A phenylalanine on a helix is the only aromatic residue in this site on a leucine-rich repeat protein from Bacteroides, a surface otherwise made largely of loops and a short strand. Here a 75-residue minibinder is varied against it, each variant being compared with its parent, the best design so far. All structures and binding effects come from a model's assessment of the interface, not from experiment.

Target: SGCKALTSVTIQEGVTRIGAMAFGDCRALTSVTIPQSVMEIGQWAFSNDQLTVKCLPTSPPSPSSPAPFTLKKLYVPASSVDSYKKAWEGAYKDIIFPL

Starting binder: GSKSKKSFTIIMTFEDGSKLRVSYDEEKKGIFVQFNEDEEPIRVSKKELEELLKKYDIPKDFRNFIFENLEIVMN

In silico complex, binder last:
């Protein structure tokens, strides 16, 4: 219900942590950009199979328990693709692409 | 160097293409909202921001995320 008009979120530098379930109720949301400053991402932050996430950090944020839902796509810095696949294995490994 | 510089900005885009920008300005020590890039930012209180986010149907968990980050930069 609540987020049915919200389609994109850009979080600018200064945010170090994205809490659990932060985007879980945003059903119209198709795009989120995670700034380089983020070091932790909480459980189920990306519980939306329609969502494309662009992760700007060159080092993967600390892994949380994987969300039970898959993302549509996850874009990471080209130099970091292998690091993200290793750190975020399981639910995300087949949907990780270079920026 | 400078003292610890804290800032927070989040930009929300909606189905009709409109945007809502929420930011904390450390120099002015205030929370500002901007509805579109061609409009001036408006200073708001925490209470006014919560009411605004509710009017935009932003769910509670996402509102909590916004306020948690505002508290970090304001303190």
């Amino acid at each position: 219900s609540g987020c049915k008009a919200l389609t994109s979120v850009t979080i600018q530098e200064g945010v170090t942590r994205i809490g659990a379930m932060a985007f879980g109720d945003c059903r119209a949301l198709t795009s989120v950009t995670i700034p380089q400053s983020v070091m932790e991402i909480g459980q189920w932050a990306f519980s939306n199979d329609q969502l494309t996430v662009k992760c700007l950090p060159t080092s993967p944020p600390s892994p949380s328990s994987p969300a039970p839902f898959t993302l549509k796509k996850l874009y990471v810095p080209a130099s970091s693709v292998d690091s993200y696949k290793k750190a975020w294995e399981g639910a995300y490994k087949d949907i990780i692409f270079p920026l | 160097g400078s003292k610890s510089k804290k800032s927070f900005t989040i930009i929300m885009t909606f189905e009709d293409g409109s945007k809502l920008r929420v930011s904390y300005d450390e120099e002015k020590k205030g929370i500002f909202v901007q509805f579109n890039e061609d409009e001036e930012p408006i200073r708001v209180s925490k209470k006014e921001l919560e009411e605004l986010l509710k009017k935009y149907d932003i769910p509670k968990d996402f509102r909590n995320f916004i306020f948690e980050n505002l508290e970090i930069v304001m303190n």

## Variant 1

What does M12→Y/T13→Y/Y56→E do to the binder? M12 rests on target L6, T13 forms backbone hydrogen bonds with target T7 and S8, and Y56 has no lasting contact.

Predicted binding is far weaker, and the model finds no reliable placement. Two adjacent rings may crowd the strand pairing, though any of the changes could be responsible.

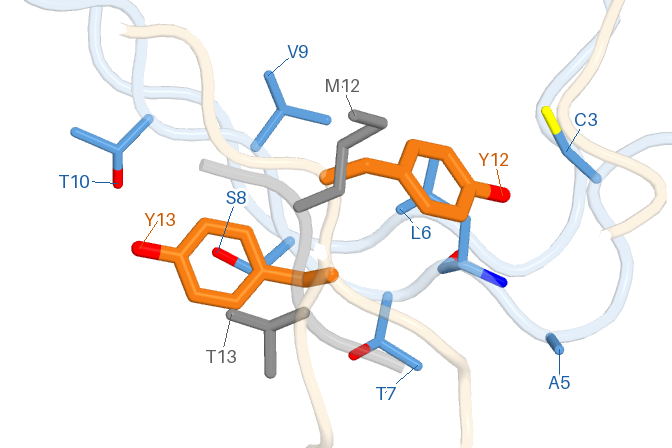
T13→Y and M12→Y overlaid on the parent's pose near target L6, T7 and S8, with old side chains gray, new ones orange and target residues blue. In every panel, a dashed line is a polar contact in that particular model; only those that persist from model to model count as bonds in the text.

## Variant 2

How does M12→G/V33→I fare, given that M12 lies against target L6 and V33 makes no consistent contact?

Predicted affinity is essentially unchanged. G12 only grazes target L6 and S8, and binder I10 loses its packing on target V9 and I11, so these contacts seem dispensable.

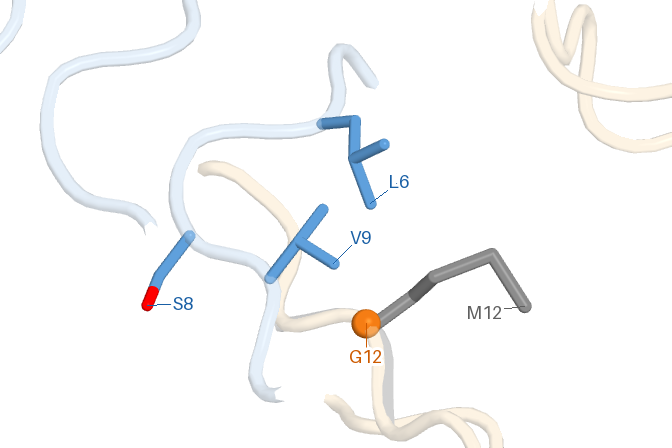
M12→G beside target L6, S8 and V9.

## Variant 3

What about M12→G/F65→L? M12 touches target L6, while F65 covers target I11, V15 and I18.

The variant scores level with the parent. L65 merely brushes target F23, and binder D61 now meets target A22. The contacts do not explain why losing so much packing costs so little.

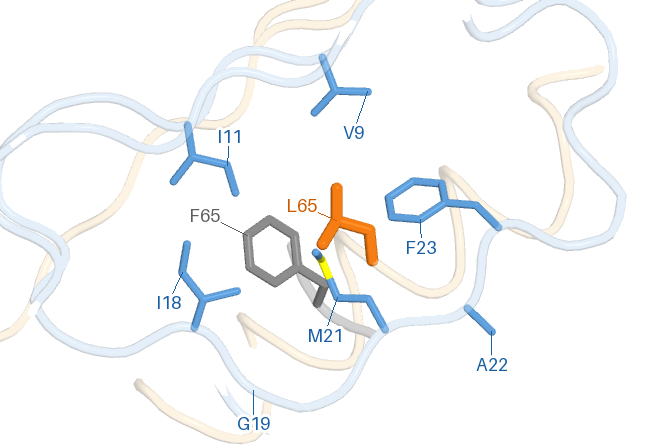
F65→L near target I11, I18 and F23.

## Variant 4

Binder E15 bonds to the backbone of target A5 and packs against A5 and T7; binder D61 sits near target D25. What follows from E15→R/D61→N?

The modelled interaction gets stronger, and this becomes the parent. R15 keeps the backbone bond, while N61 lightly touches target M21, A22 and D25. Removing repulsion between two aspartates is a plausible reason, though neither change is tested alone.

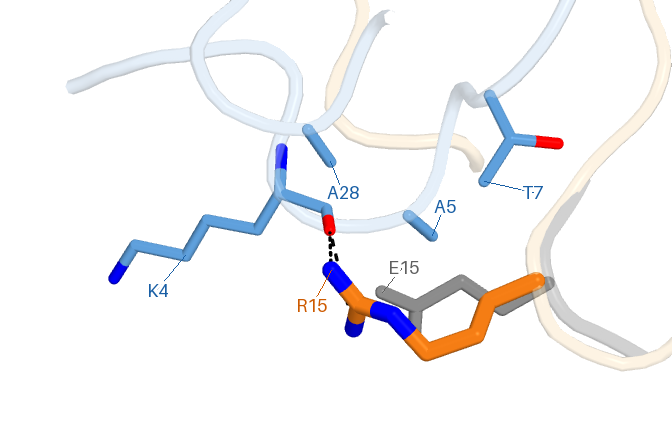
E15→R beside target K4, A5 and T7.

## Variant 5

Binder F8 leans on target V15, and M12 on target L6. Does F8→W/M12→E matter?

Predicted binding stays about the same. W8 reaches target G14 as well as V15, and E12 still meets L6. Both positions appear to allow some variety.

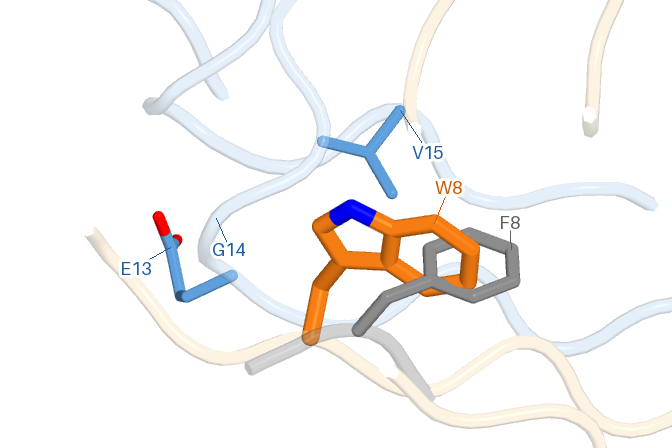
F8→W beside target E13, G14 and V15.

## Variant 6

Where does T13→V/N61→I lead? T13 pairs with target T7 and S8, and N61 skims target M21, A22 and D25.

Predicted affinity decreases. V13 retains the backbone bonds and packs on target S8, but I61 only grazes A22. Binder F62, F65 and N69 each lose a contact, suggesting that isoleucine unsettles their helix.

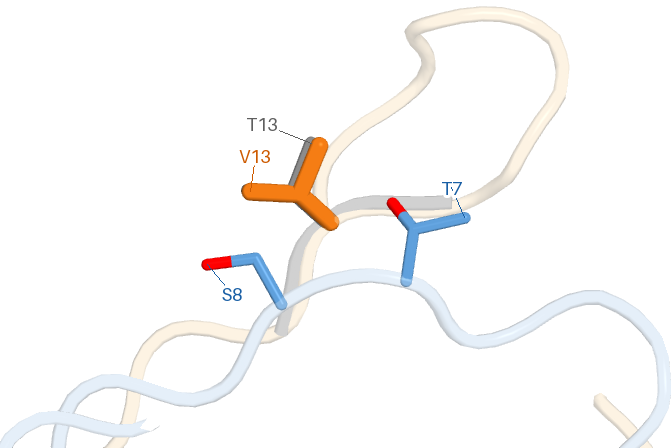
T13→V beside target T7 and S8.

## Variant 7

Binder S7 hardly reaches target E13 and G14, and M12 contacts target L6. What is the effect of S7→F/M12→F?

The variant scores far below the parent. F7 stays peripheral, while F12 meets target L6 and V9, and binder I10 and P59 each lose a contact. Position 12 may lack room for a ring, since it accepts glycine and glutamate but fares poorly in both aromatic variants.

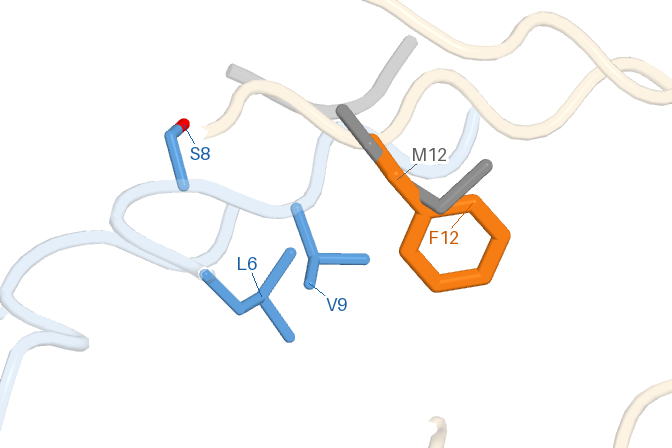
M12→F beside target L6, S8 and V9.

## Variant 8

How does I11→L/P59→D/F62→W compare? Binder I11 pairs with target T10, P59 rests on target D25 and C26, and F62 nestles among target L6, V9, F23 and C26.

The modelled interaction gets much weaker. L11 keeps its backbone bond, D59 shifts to target G2, and W62 trades C26 for C3 and A22. Tryptophan may be too large, or the new aspartate may be repelled by target D25.

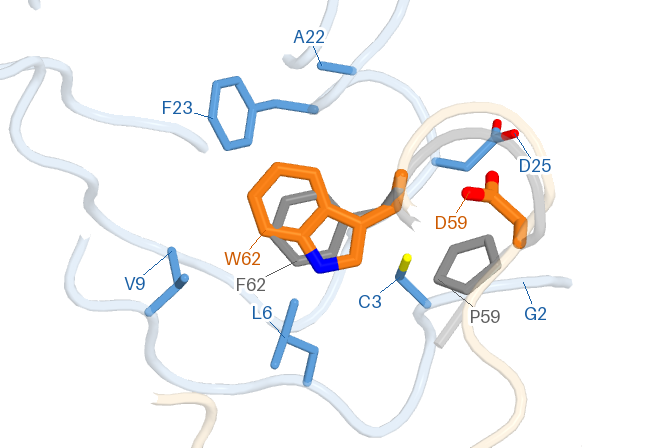
F62→W and P59→D near target G2, L6, F23 and D25.

## Variant 9

Binder I11 bonds to target T10, F14 lies on target A5 and L6, and F62 occupies the hydrophobic patch around target F23. What happens with I11→F/F14→W/F62→W?

Predicted affinity decreases sharply, with no dependable docking arrangement. All three side chains grow, so crowding is a reasonable guess.

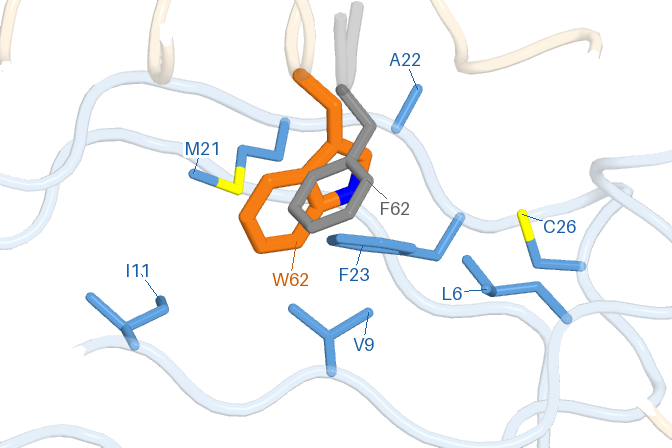
F62→W near target L6, V9, F23 and C26.

## Variant 10

What comes of T13→S/F62→Y, with T13 pairing along target T7 and S8 and F62 touching target L6, V9, F23 and C26?

Predicted binding is much weaker. S13 keeps the pairing and adds a hydrogen bond to target S8, but Y62 loses C26. Its hydroxyl probably suits the nonpolar patch poorly.

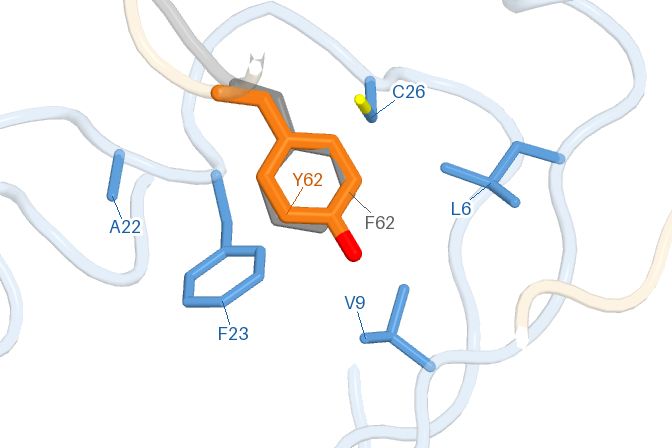
F62→Y among target L6, V9, F23 and C26.

## Variant 11

Binder I10 packs against target V9 and I11, while D57 skirts target G2, C3 and K4. How does I10→T/D57→I score?

It falls far below the parent, and its placement is uncertain. Variants 2 and 5 lose those I10 contacts harmlessly, so the cause may lie in the binder's own folding or at position 57.

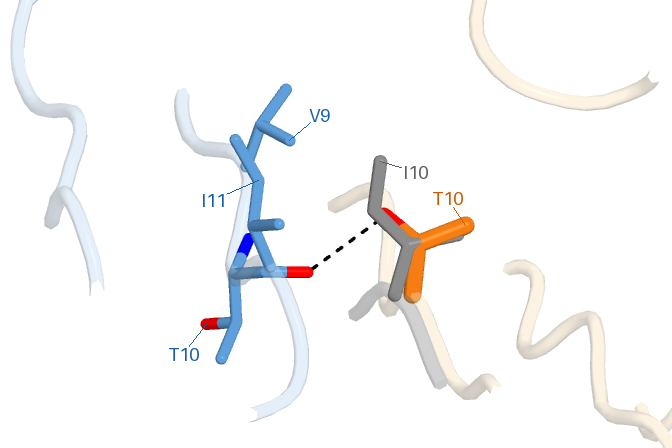
I10→T beside target V9, T10 and I11.

## Variant 12

What does T13→V/F14→N bring? T13 bonds to the backbone of target T7 and S8, and F14 covers target A5 and L6.

Predicted affinity increases, and both changes carry forward. V13 adds packing on target S8. N14 lies against target K4 and A5 and hydrogen-bonds to the L6 backbone, which phenylalanine's side chain cannot do. Valine's apparent fit here also points toward N61→I as the trouble in variant 6.

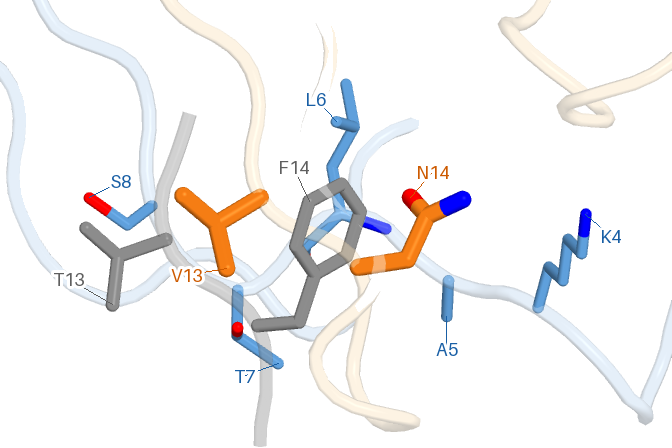
T13→V and F14→N along target K4 to S8.

## Variant 13

In this parent, N14 bonds to target L6, F65 spans target I11, V15, R17, I18 and A22, and N69 touches V15 and bonds to the backbone of target T16 and R17. What about N14→F/F65→L/N69→Q?

The modelled interaction gets far weaker. F14 returns to target A5 and L6, L65 keeps only I18, and Q69 only V15. Since leucine is tolerated in variant 3, the lost asparagine hydrogen bonds are the likelier cause.

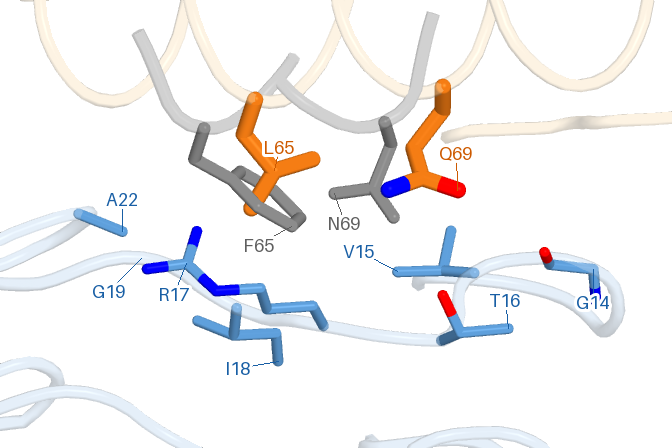
F65→L and N69→Q near target V15, T16, R17 and I18.

## Variant 14

Binder F62 sits among target L6, V9, F23 and C26, and I72 just reaches target T16 and R17. What results from F62→Y/I72→S?

Predicted binding is far weaker, and no trustworthy complex emerges. Both tyrosine variants at 62 thus fare badly, although serine could also disturb the binder's helix.

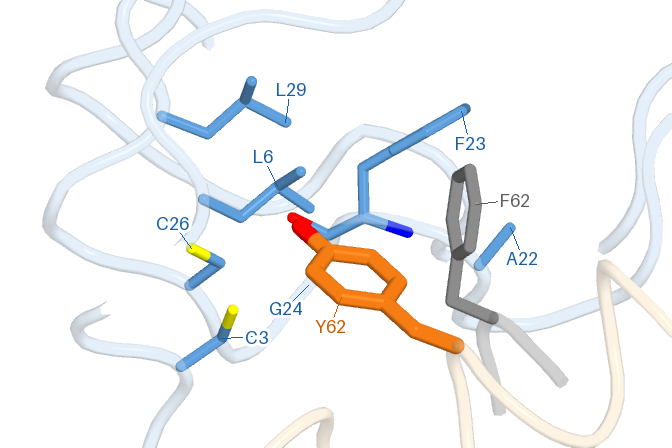
F62→Y near target L6, F23 and C26.

## Variant 15

N14 hydrogen-bonds to the backbone of target L6, and N69 to that of target T16 and R17. How does N14→V/N69→F perform?

It scores well below the parent. V14 touches only target A5, and F69 only V15. Nonpolar side chains cannot replace those bonds, and new packing by binder P59 and F65 apparently fails to compensate.

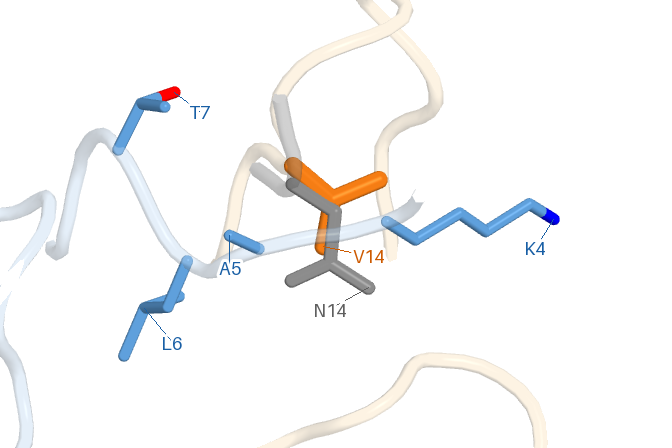
N14→V beside target K4, A5 and L6.

## Variant 16

Binder F8 lies on target G14 and V15, T9 pairs with target Q12, and D57 bonds to target S1 and touches K4. What does F8→V/T9→V/D57→N do?

The modelled interaction gets stronger, and the changes are kept. Binder V8 scarcely touches target V15, binder V9 preserves the pairing, and N57 bonds to the target K4 backbone. That bond may help, as may valine's preference for strands.

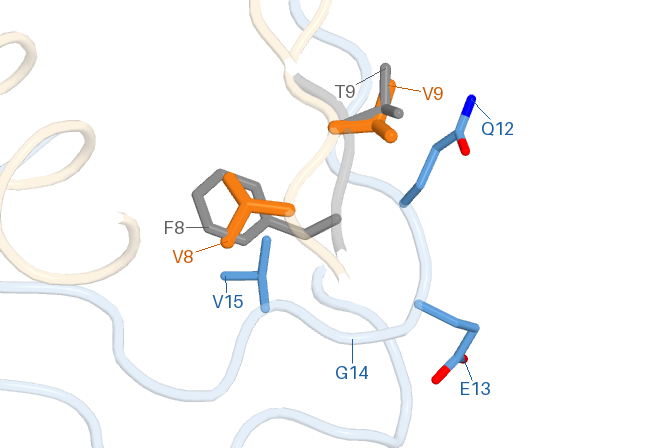
T9→V and F8→V along target Q12 to V15.

## What the target wants

Variant 16 is the best overall, scoring far above the start with a confidently modelled interface.

Final binder: GSKSKKSVVIIMVNRDGSKLRVSYDEEKKGIFVQFNEDEEPIRVSKKELEELLKKYNIPKNFRNFIFENLEIVMN

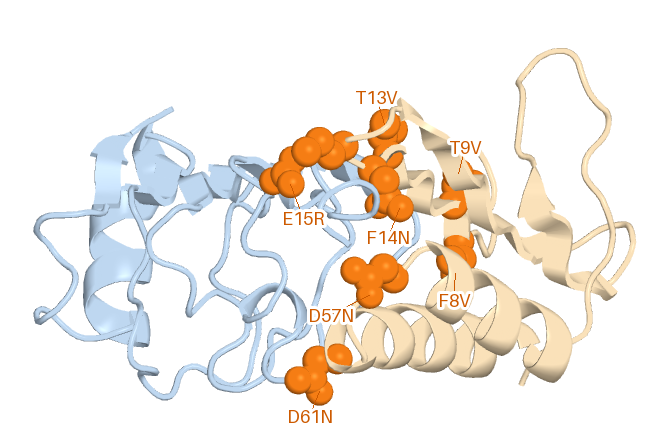
The final complex, with the target pale blue, the binder pale orange and side chains that differ from the start as orange spheres.

The predictions favor a binder strand whose positions 9, 11, 13 and 15 form backbone bonds with target Q12, T10, S8, T7 and A5. Valine suits 9 and 13, isoleucine is retained at 11, and positions 8 and 12 need little side-chain contact.

On the binder's helix, they favor phenylalanine at 62 against target L6, V9, F23 and C26. F65 covers the neighboring hydrophobic surface, though leucine passes in one setting. Asparagines at 14, 57 and 69 bond to the target's loop backbone, and a neutral asparagine suits 61 near target D25. Binder D16 and E68 add salt bridges to target K4 and R17, though neither is varied.

Lower-scoring designs argue against aromatic rings at 12, tyrosine or tryptophan at 62, isoleucine at 61, and giving up the asparagines at 14 and 69. Because every variant combines changes, these preferences remain inferences.